# Shaping a nanobody against a cyclophilin-like protein

The target is a cyclophilin-like domain-containing protein from Actinomycetes. Its site combines a short helix bearing a tryptophan, strands with aromatic and charged side chains, and neighboring loops.

Target sequence: MNIRLTLNGHHVAATLNDSPTARDFAAQLPLTLSLRDFNQAEKIADLPRKLSTSGAPEGADQEVGDLAYYAPWNQLATYYRDAPYAVGLVPLGHMADGGAEQLATADEITIEAAP

Starting nanobody: EVQLVESGGGLVQAGGSLRLFCAASGFTSRIYIAAWLRQAPGKRREWVAMISSGGKTAYADSVKDRFTISRDNAKNTVSLQMNSLKPEDTAIYFCAADDDEGDYYIDDFGHWGQGTQVTVSS

Predicted complex (target, then binder):
């Protein structure tokens, strides 16, 4: 599924995977969320409701540009650096090139289905 | 020094119940976050349940509505009530905790117990 992010006033294309978790995320769009930095590798945002993790792996590694759901805290996690395996992390999708650079300095994200 | 000790594991028949306990010592206050994780043979460790210092809970979908995490601040314990147990719940169960002062991955919690075995026979 194609989505559009807005970071620092810039539109960034991204894609969601075909998982139950990603579909549940898409059902909440559009969202505007406050971002906070975590571990100097990612920006996190609190989600308004829990997502299904049916069929999700126990955890995941993430790399620059990835979008993920951190189930224990009900957070969107978005990565501007590689990050190691984390239990409870569910892959959602990936941003197009250039998105990670915008993400690193962003304090807000708007997420919507792409036209 | 913070120490976590799990107890209550054992062998139980499918459909049965067990209650796990995690005794925490060495915390200077009741302000901590705790979690249960489990690891089955040949599988990666997975999170099971979490409870914040304020009592907010979260559960993995595989255990939701069957397991209940709770805390007793007077006894400084965290428990996991496990009902309607299935063979796939067989695992070593670990208690983990940290100060509830920020964002954490559960994997990065500073204190871990040694684990207690739960075996569910069919």
């Amino acid at each position: 599924m194609n989505i559009r992010l807005t970071l620092n006033g810039h539109h960034v294309a991204a894609t969601l995977n075909d998982s139950p978790t990603a579909r549940d995320f898409a059902a909440q769009l559009p969202l505007t969320l406050s971002l906070r930095d975590f571990n100097q590798a990612e920006k996190i945002a609190d989600l308004p409701r829990k997502l299904s993790t049916s069929g999700a792996p126990e955890g995941a590694d993430q790399e620059v540009g990835d979008l993920a759901y951190y189930a224990p805290w009900n957070q969107l996690a978005t990565y501007y650096r590689d990050a190691p395996y984390a239990v409870g992390l569910v892959p959602l999708g990936h941003m197009a090139d250039g998105g990670a650079e915008q993400l690193a300095t962003a304090d807000e994200i708007t997420i919507e289905a792409a036209p | 020094e913070v120490q976590l000790v799990e107890s209550g594991g054992g062998l139980v028949q499918a459909g049965g119940s067990l209650r796990l306990f995690c005794a925490a010592s060495g915390f200077t206050s009741r302000i901590y976050i705790a979690a249960w994780l489990r690891q089955a043979p040949g599988k990666r460790r997975e999170w099971v349940a979490m409870i914040s210092s304020g009592g907010k809970t979260a559960y993995a979908d595989s255990v939701k509505d069957r397991f209940t995490i709770s805390r007793d601040n007077a006894k400084n314990t965290v428990s996991l009530q496990m009902n309607s147990l299935k063979p796939e719940d067989t695992a070593i169960y670990f208690c983990a905790a940290d100060d509830d002062e920020g964002d954490y991955y559960i994997d990065d919690f500073g204190h871990w117990g040694q684990g207690t075995q739960v075996t569910v026979s069919s």

All structures are computed, and every statement about binding comes from a prediction of the interface, not a measurement. Numbering is sequential along each chain, with no antibody scheme. Each mutant is made from and compared with the baseline, the best design so far. Substitutions are always in the binder.

## CDR3 and the target's strands

What do R30→I, K56→R and D103→N do together?

Prediction: Binding is far less likely, by the model, and no reliable pose emerges. Binder R30 and K56 have no steady contacts, whereas D103 forms a salt bridge with target R36. Losing that charge is a plausible cause, though it is not tested alone.

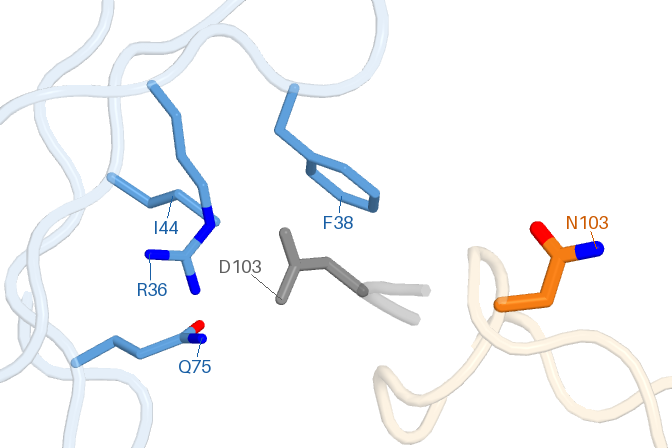
D103→N laid onto the earlier pose, with the old side chain gray, the new one orange, and target R36, F38, I44 and Q75 blue. The close-ups each come from a single predicted structure, whose polar contacts are dashed; the text counts only contacts that most of the models share.

How does CDR3 respond to D103→M, Y105→W and D107→M?

Prediction: Modelled affinity decreases sharply, and the pose is uncertain. In the baseline, these side chains hydrogen-bond to target Q75, to E42 and Y79, and to the V87 backbone, respectively. Their more hydrophobic replacements probably cannot reproduce that network.

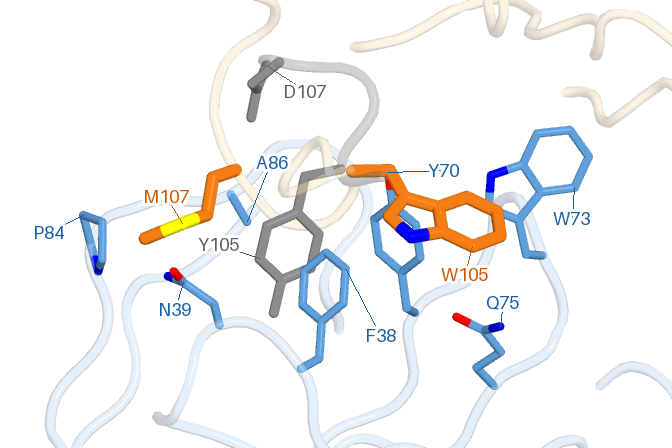
Y105→W and D107→M, with target F38, Y70, W73 and A86.

What about D103→T, Y105→G and F109→V?

Prediction: This is expected to be a much weaker binder, with no dependable placement. Glycine removes the ring lying against target F38 and Y70, threonine removes a charge, and valine shortens a side chain touching target W73. Any of these could contribute.

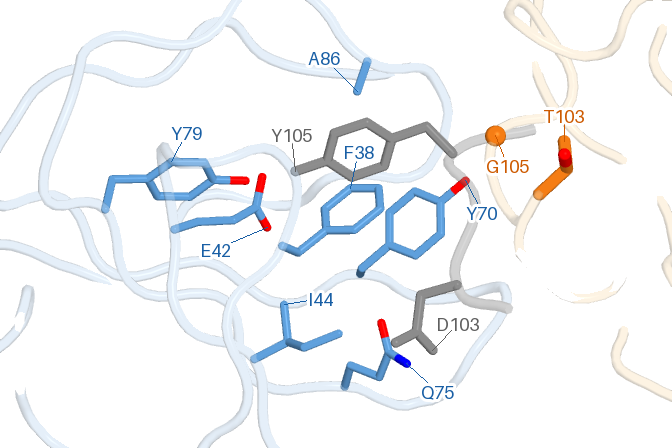
Y105→G and D103→T laid onto the earlier pose, with target F38, E42, Y70 and Q75.

What happens with Y104→P alone?

Prediction: The substitution is predicted to impair binding severely, leaving the pose unresolved. The backbone of binder Y104 hydrogen-bonds to target W73. Proline has no amide hydrogen and restricts backbone shape, so it may break this bond or distort CDR3.

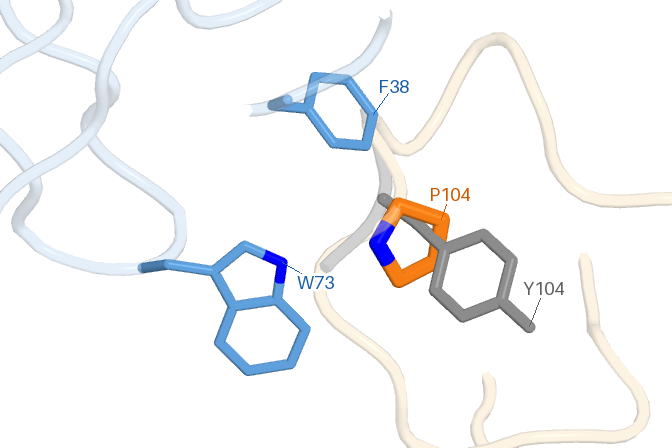
Y104→P, with target F38 and W73.

## The target's helix and nearby loop

In CDR2, what does M50→I do?

Prediction: Computed affinity increases, and this mutant becomes the baseline. Both side chains rest against target W73, while binder W47 loses contact with target V87. The contacts do not explain the gain, although the less flexible isoleucine may fit the ring better.

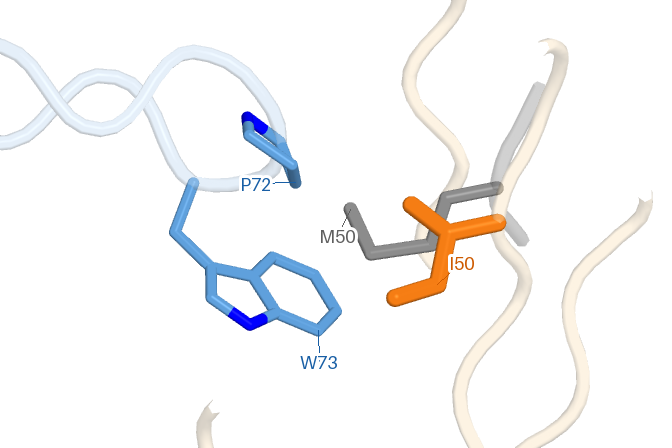
M50→I, with target P72 and W73.

How does D107→L fare in CDR3?

Prediction: The model makes this mutant far less likely to bind. Aspartate touches target A86 and hydrogen-bonds to the V87 backbone. Leucine's side chain cannot make that bond and meets target P84 instead, in a shifted pose that separates binder I33 from target W73.

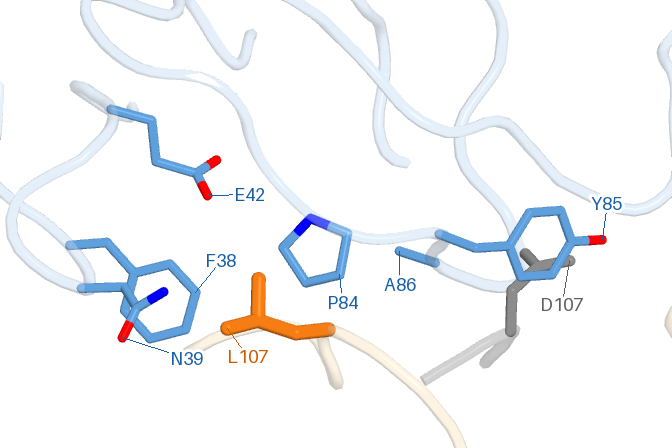
D107→L, with the old binder laid onto the new pose near target P84, Y85 and A86.

What follows from I33→T in CDR1, with I50→L and A58→N in CDR2?

Prediction: A stronger binder is expected, and all three substitutions enter the baseline. Where alanine only grazes the surface, N58 hydrogen-bonds to target K50 and the backbone of A71 and P72. Binder T33 and L50 stay against target W73, now joined by binder S52. The new bonds are an attractive explanation, but credit belongs to the set.

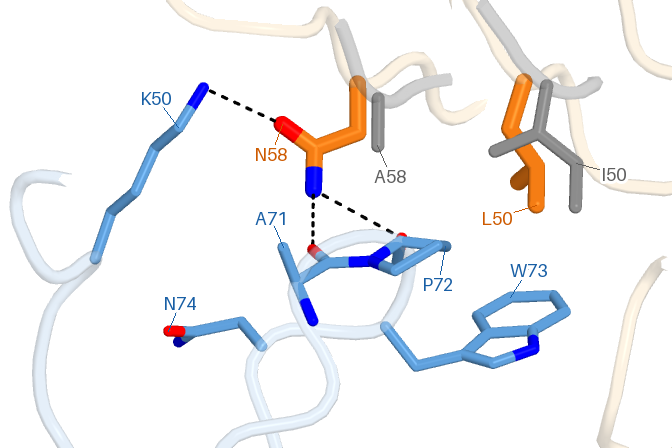
A58→N and I50→L, with target K50, A71, P72 and W73.

## CDR3 across the strands and loop

What is the effect of Y105→R?

Prediction: Modelled affinity is about the same, so the baseline stays. Arginine still lies against target F38 and Y70, and replaces tyrosine's hydrogen bonds to target E42 and Y79 with a salt bridge to E42. Binder Y104 loses some packing, so gains and losses may cancel.

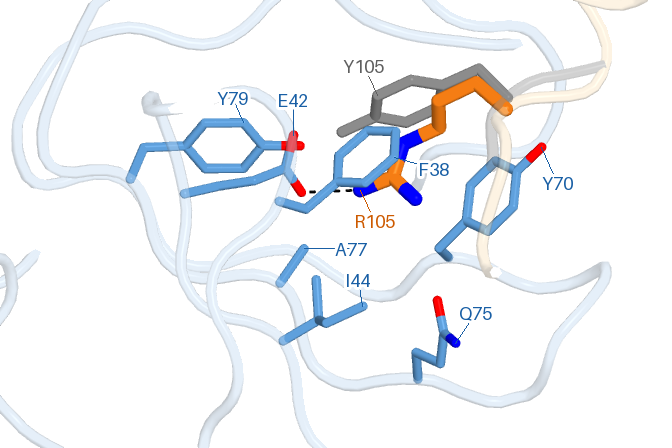
Y105→R, with target F38, E42, Y70 and Y79.

And what does D107→T do?

Prediction: It is predicted to impair binding. Threonine keeps the hydrogen bond to the target V87 backbone but loses aspartate's packing against A86 and V87. Contacts elsewhere also rearrange, yet the result suggests that this bond alone is not enough.

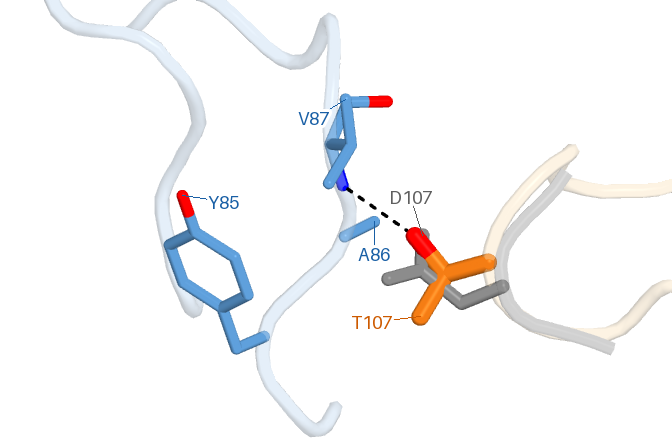
D107→T, with target Y85, A86 and V87.

How do T33→I, Y104→E and D107→Y act in combination?

Prediction: Expected affinity decreases greatly, and the binder cannot be placed reliably. Glutamate replaces a ring that touches target F38, I44 and Y70, while tyrosine brings bulk where aspartate fits against the target loop. Misplaced charge or crowding could be responsible.

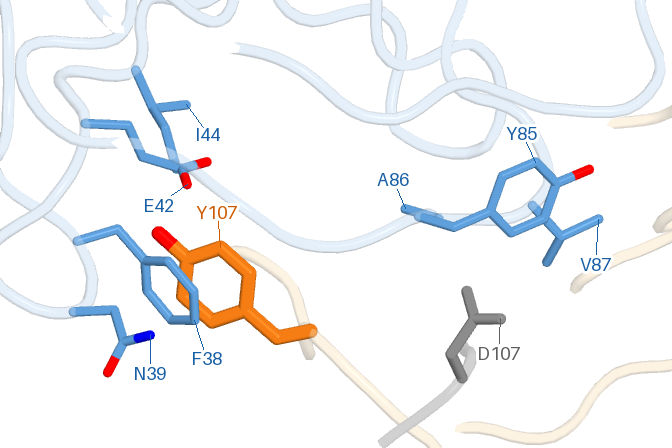
D107→Y laid onto the earlier pose, with target Y85, A86 and V87.

What if L50→M and N58→A accompany D107→E?

Prediction: A far weaker binder is expected. Glutamate preserves aspartate's loop contacts, and methionine still touches target W73. Alanine, however, gives up the hydrogen bonds to target K50, A71 and P72. That is the most visible loss, though its effect is not isolated.

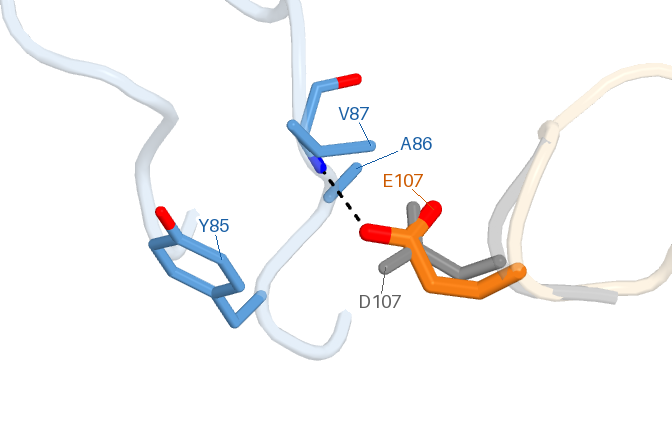
D107→E, with target Y85, A86 and V87.

Where do T33→V, L50→I and I106→R lead?

Prediction: By the model, binding becomes much less likely, with no trustworthy pose. Binder I106 rests on target P72 and makes a backbone hydrogen bond to Y70. A long, charged arginine may disturb that fit. Isoleucine at binder position 50 is a less likely cause, since an earlier baseline carries it.

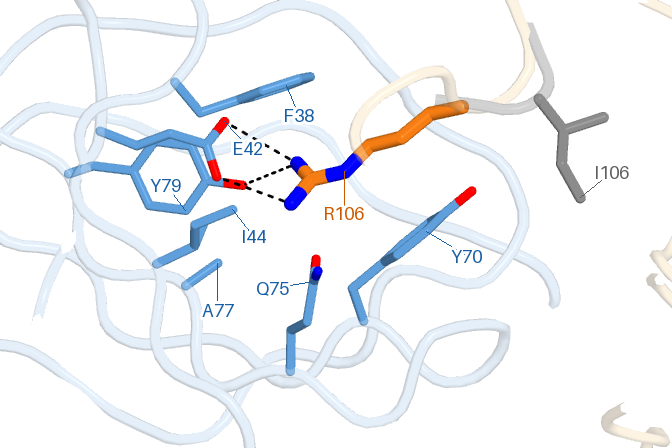
I106→R, with target F38, E42, Y70 and Q75.

## CDR2 and CDR3 around target W73

What comes of T33→I, Y59→Q and Y104→K?

Prediction: Computed affinity is essentially unchanged, and the baseline is kept. Lysine retains the backbone bond to target W73 without tyrosine's broad packing, and binder position 59 loses its backbone bond to target K50. Binder D103 regains contacts with target R36, F38 and I44 that the baseline lacks, perhaps compensating.

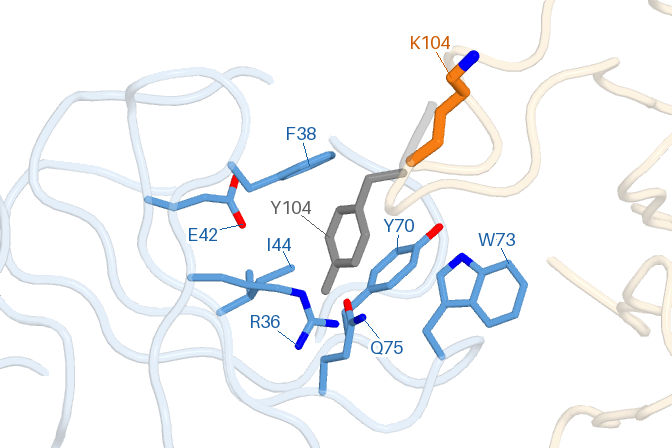
Y104→K, with target R36, F38, I44 and W73.

What does L50→T do beside the helix?

Prediction: The mutant is expected to be a weaker binder. Threonine still touches target W73 and adds a hydrogen bond to the P72 backbone. However, binder N58 loses its bond to target A71, and binder S52 leaves target W73. A new bond can apparently cost more nearby than it provides.

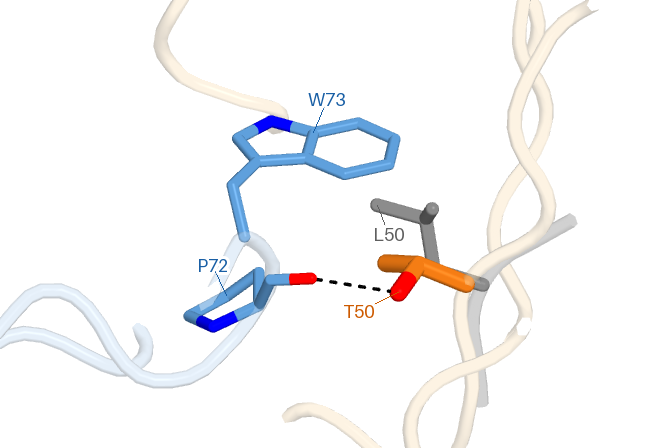
L50→T, with target P72 and W73.

How do S52→D, Y59→F and Y105→V fare?

Prediction: Together they are predicted to impair binding greatly. Valine reaches target F38 but not E42, Y70 or Y79, while the two CDR2 positions now only brush target W73 and K50. The damage may come from both binder loops.

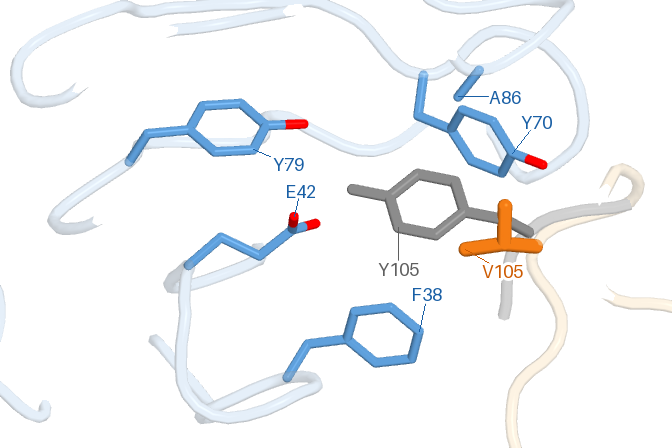
Y105→V, with target F38, E42, Y70 and Y79.

What happens with Y59→R, Y104→L and Y105→R?

Prediction: Modelled affinity increases, and all three substitutions are carried forward. Binder R105 forms a salt bridge with target E42, while R59 only skims target K50. Leucine keeps the backbone bond to target W73, and binder D103 recovers its salt bridge with target R36 and its packing on F38 and I44. Removing the Y104 ring may make room for D103. Since Y105→R alone changes little, the gain seems to need at least one of its companions.

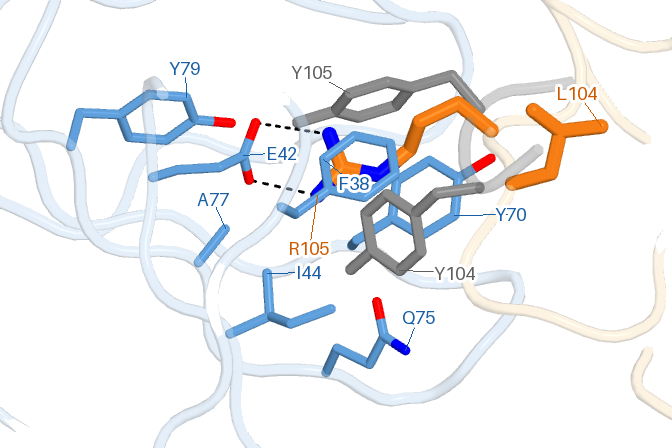
Y105→R and Y104→L, with target F38, E42, I44 and Y70.

## The whole interface

The best design overall carries I33→T, M50→L, A58→N, Y59→R, Y104→L and Y105→R. It is expected to be a far stronger binder than the starting nanobody, and its interface is predicted with confidence.

Final nanobody: EVQLVESGGGLVQAGGSLRLFCAASGFTSRIYTAAWLRQAPGKRREWVALISSGGKTNRADSVKDRFTISRDNAKNTVSLQMNSLKPEDTAIYFCAADDDEGDLRIDDFGHWGQGTQVTVSS

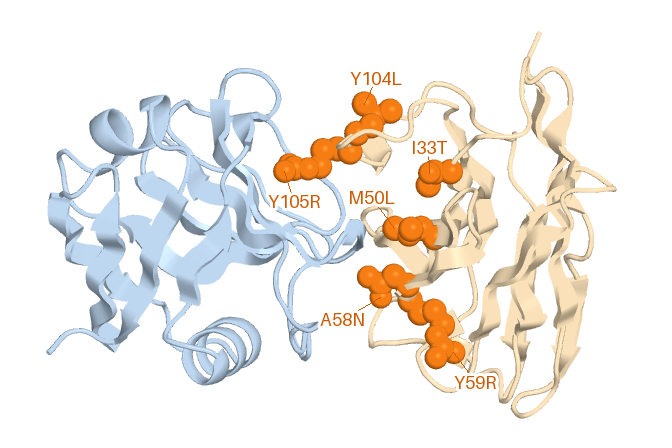
The final complex, with the target pale blue, the binder pale orange and side chains that differ from the start as orange spheres.

Around the target's helix, the predictions favor a branched hydrophobic side chain at binder position 50, against target W73. They favor leucine there together with T33 and N58, whose amide reaches target K50 and the helix backbone. Binder framework residues extend the interface: W47 meets target A71 and P72, R44 and E46 meet target E58, and D61 bonds to target T53.

In CDR3, the predictions favor aspartate at 103 facing target R36, and arginine or tyrosine at 105 to span target F38 and Y70 and reach E42. Position 104 keeps its backbone bond as tyrosine, lysine or leucine. Isoleucine at 106 and aspartate at 107 are best retained, the latter fitting against target A86 and V87.

The predictions argue against proline at binder position 104, threonine at 50, and leucine or threonine at 107. With less certainty, because these substitutions come in groups, they also discourage removing the charge at 103, shrinking 105, placing arginine at 106 or returning 58 to alanine.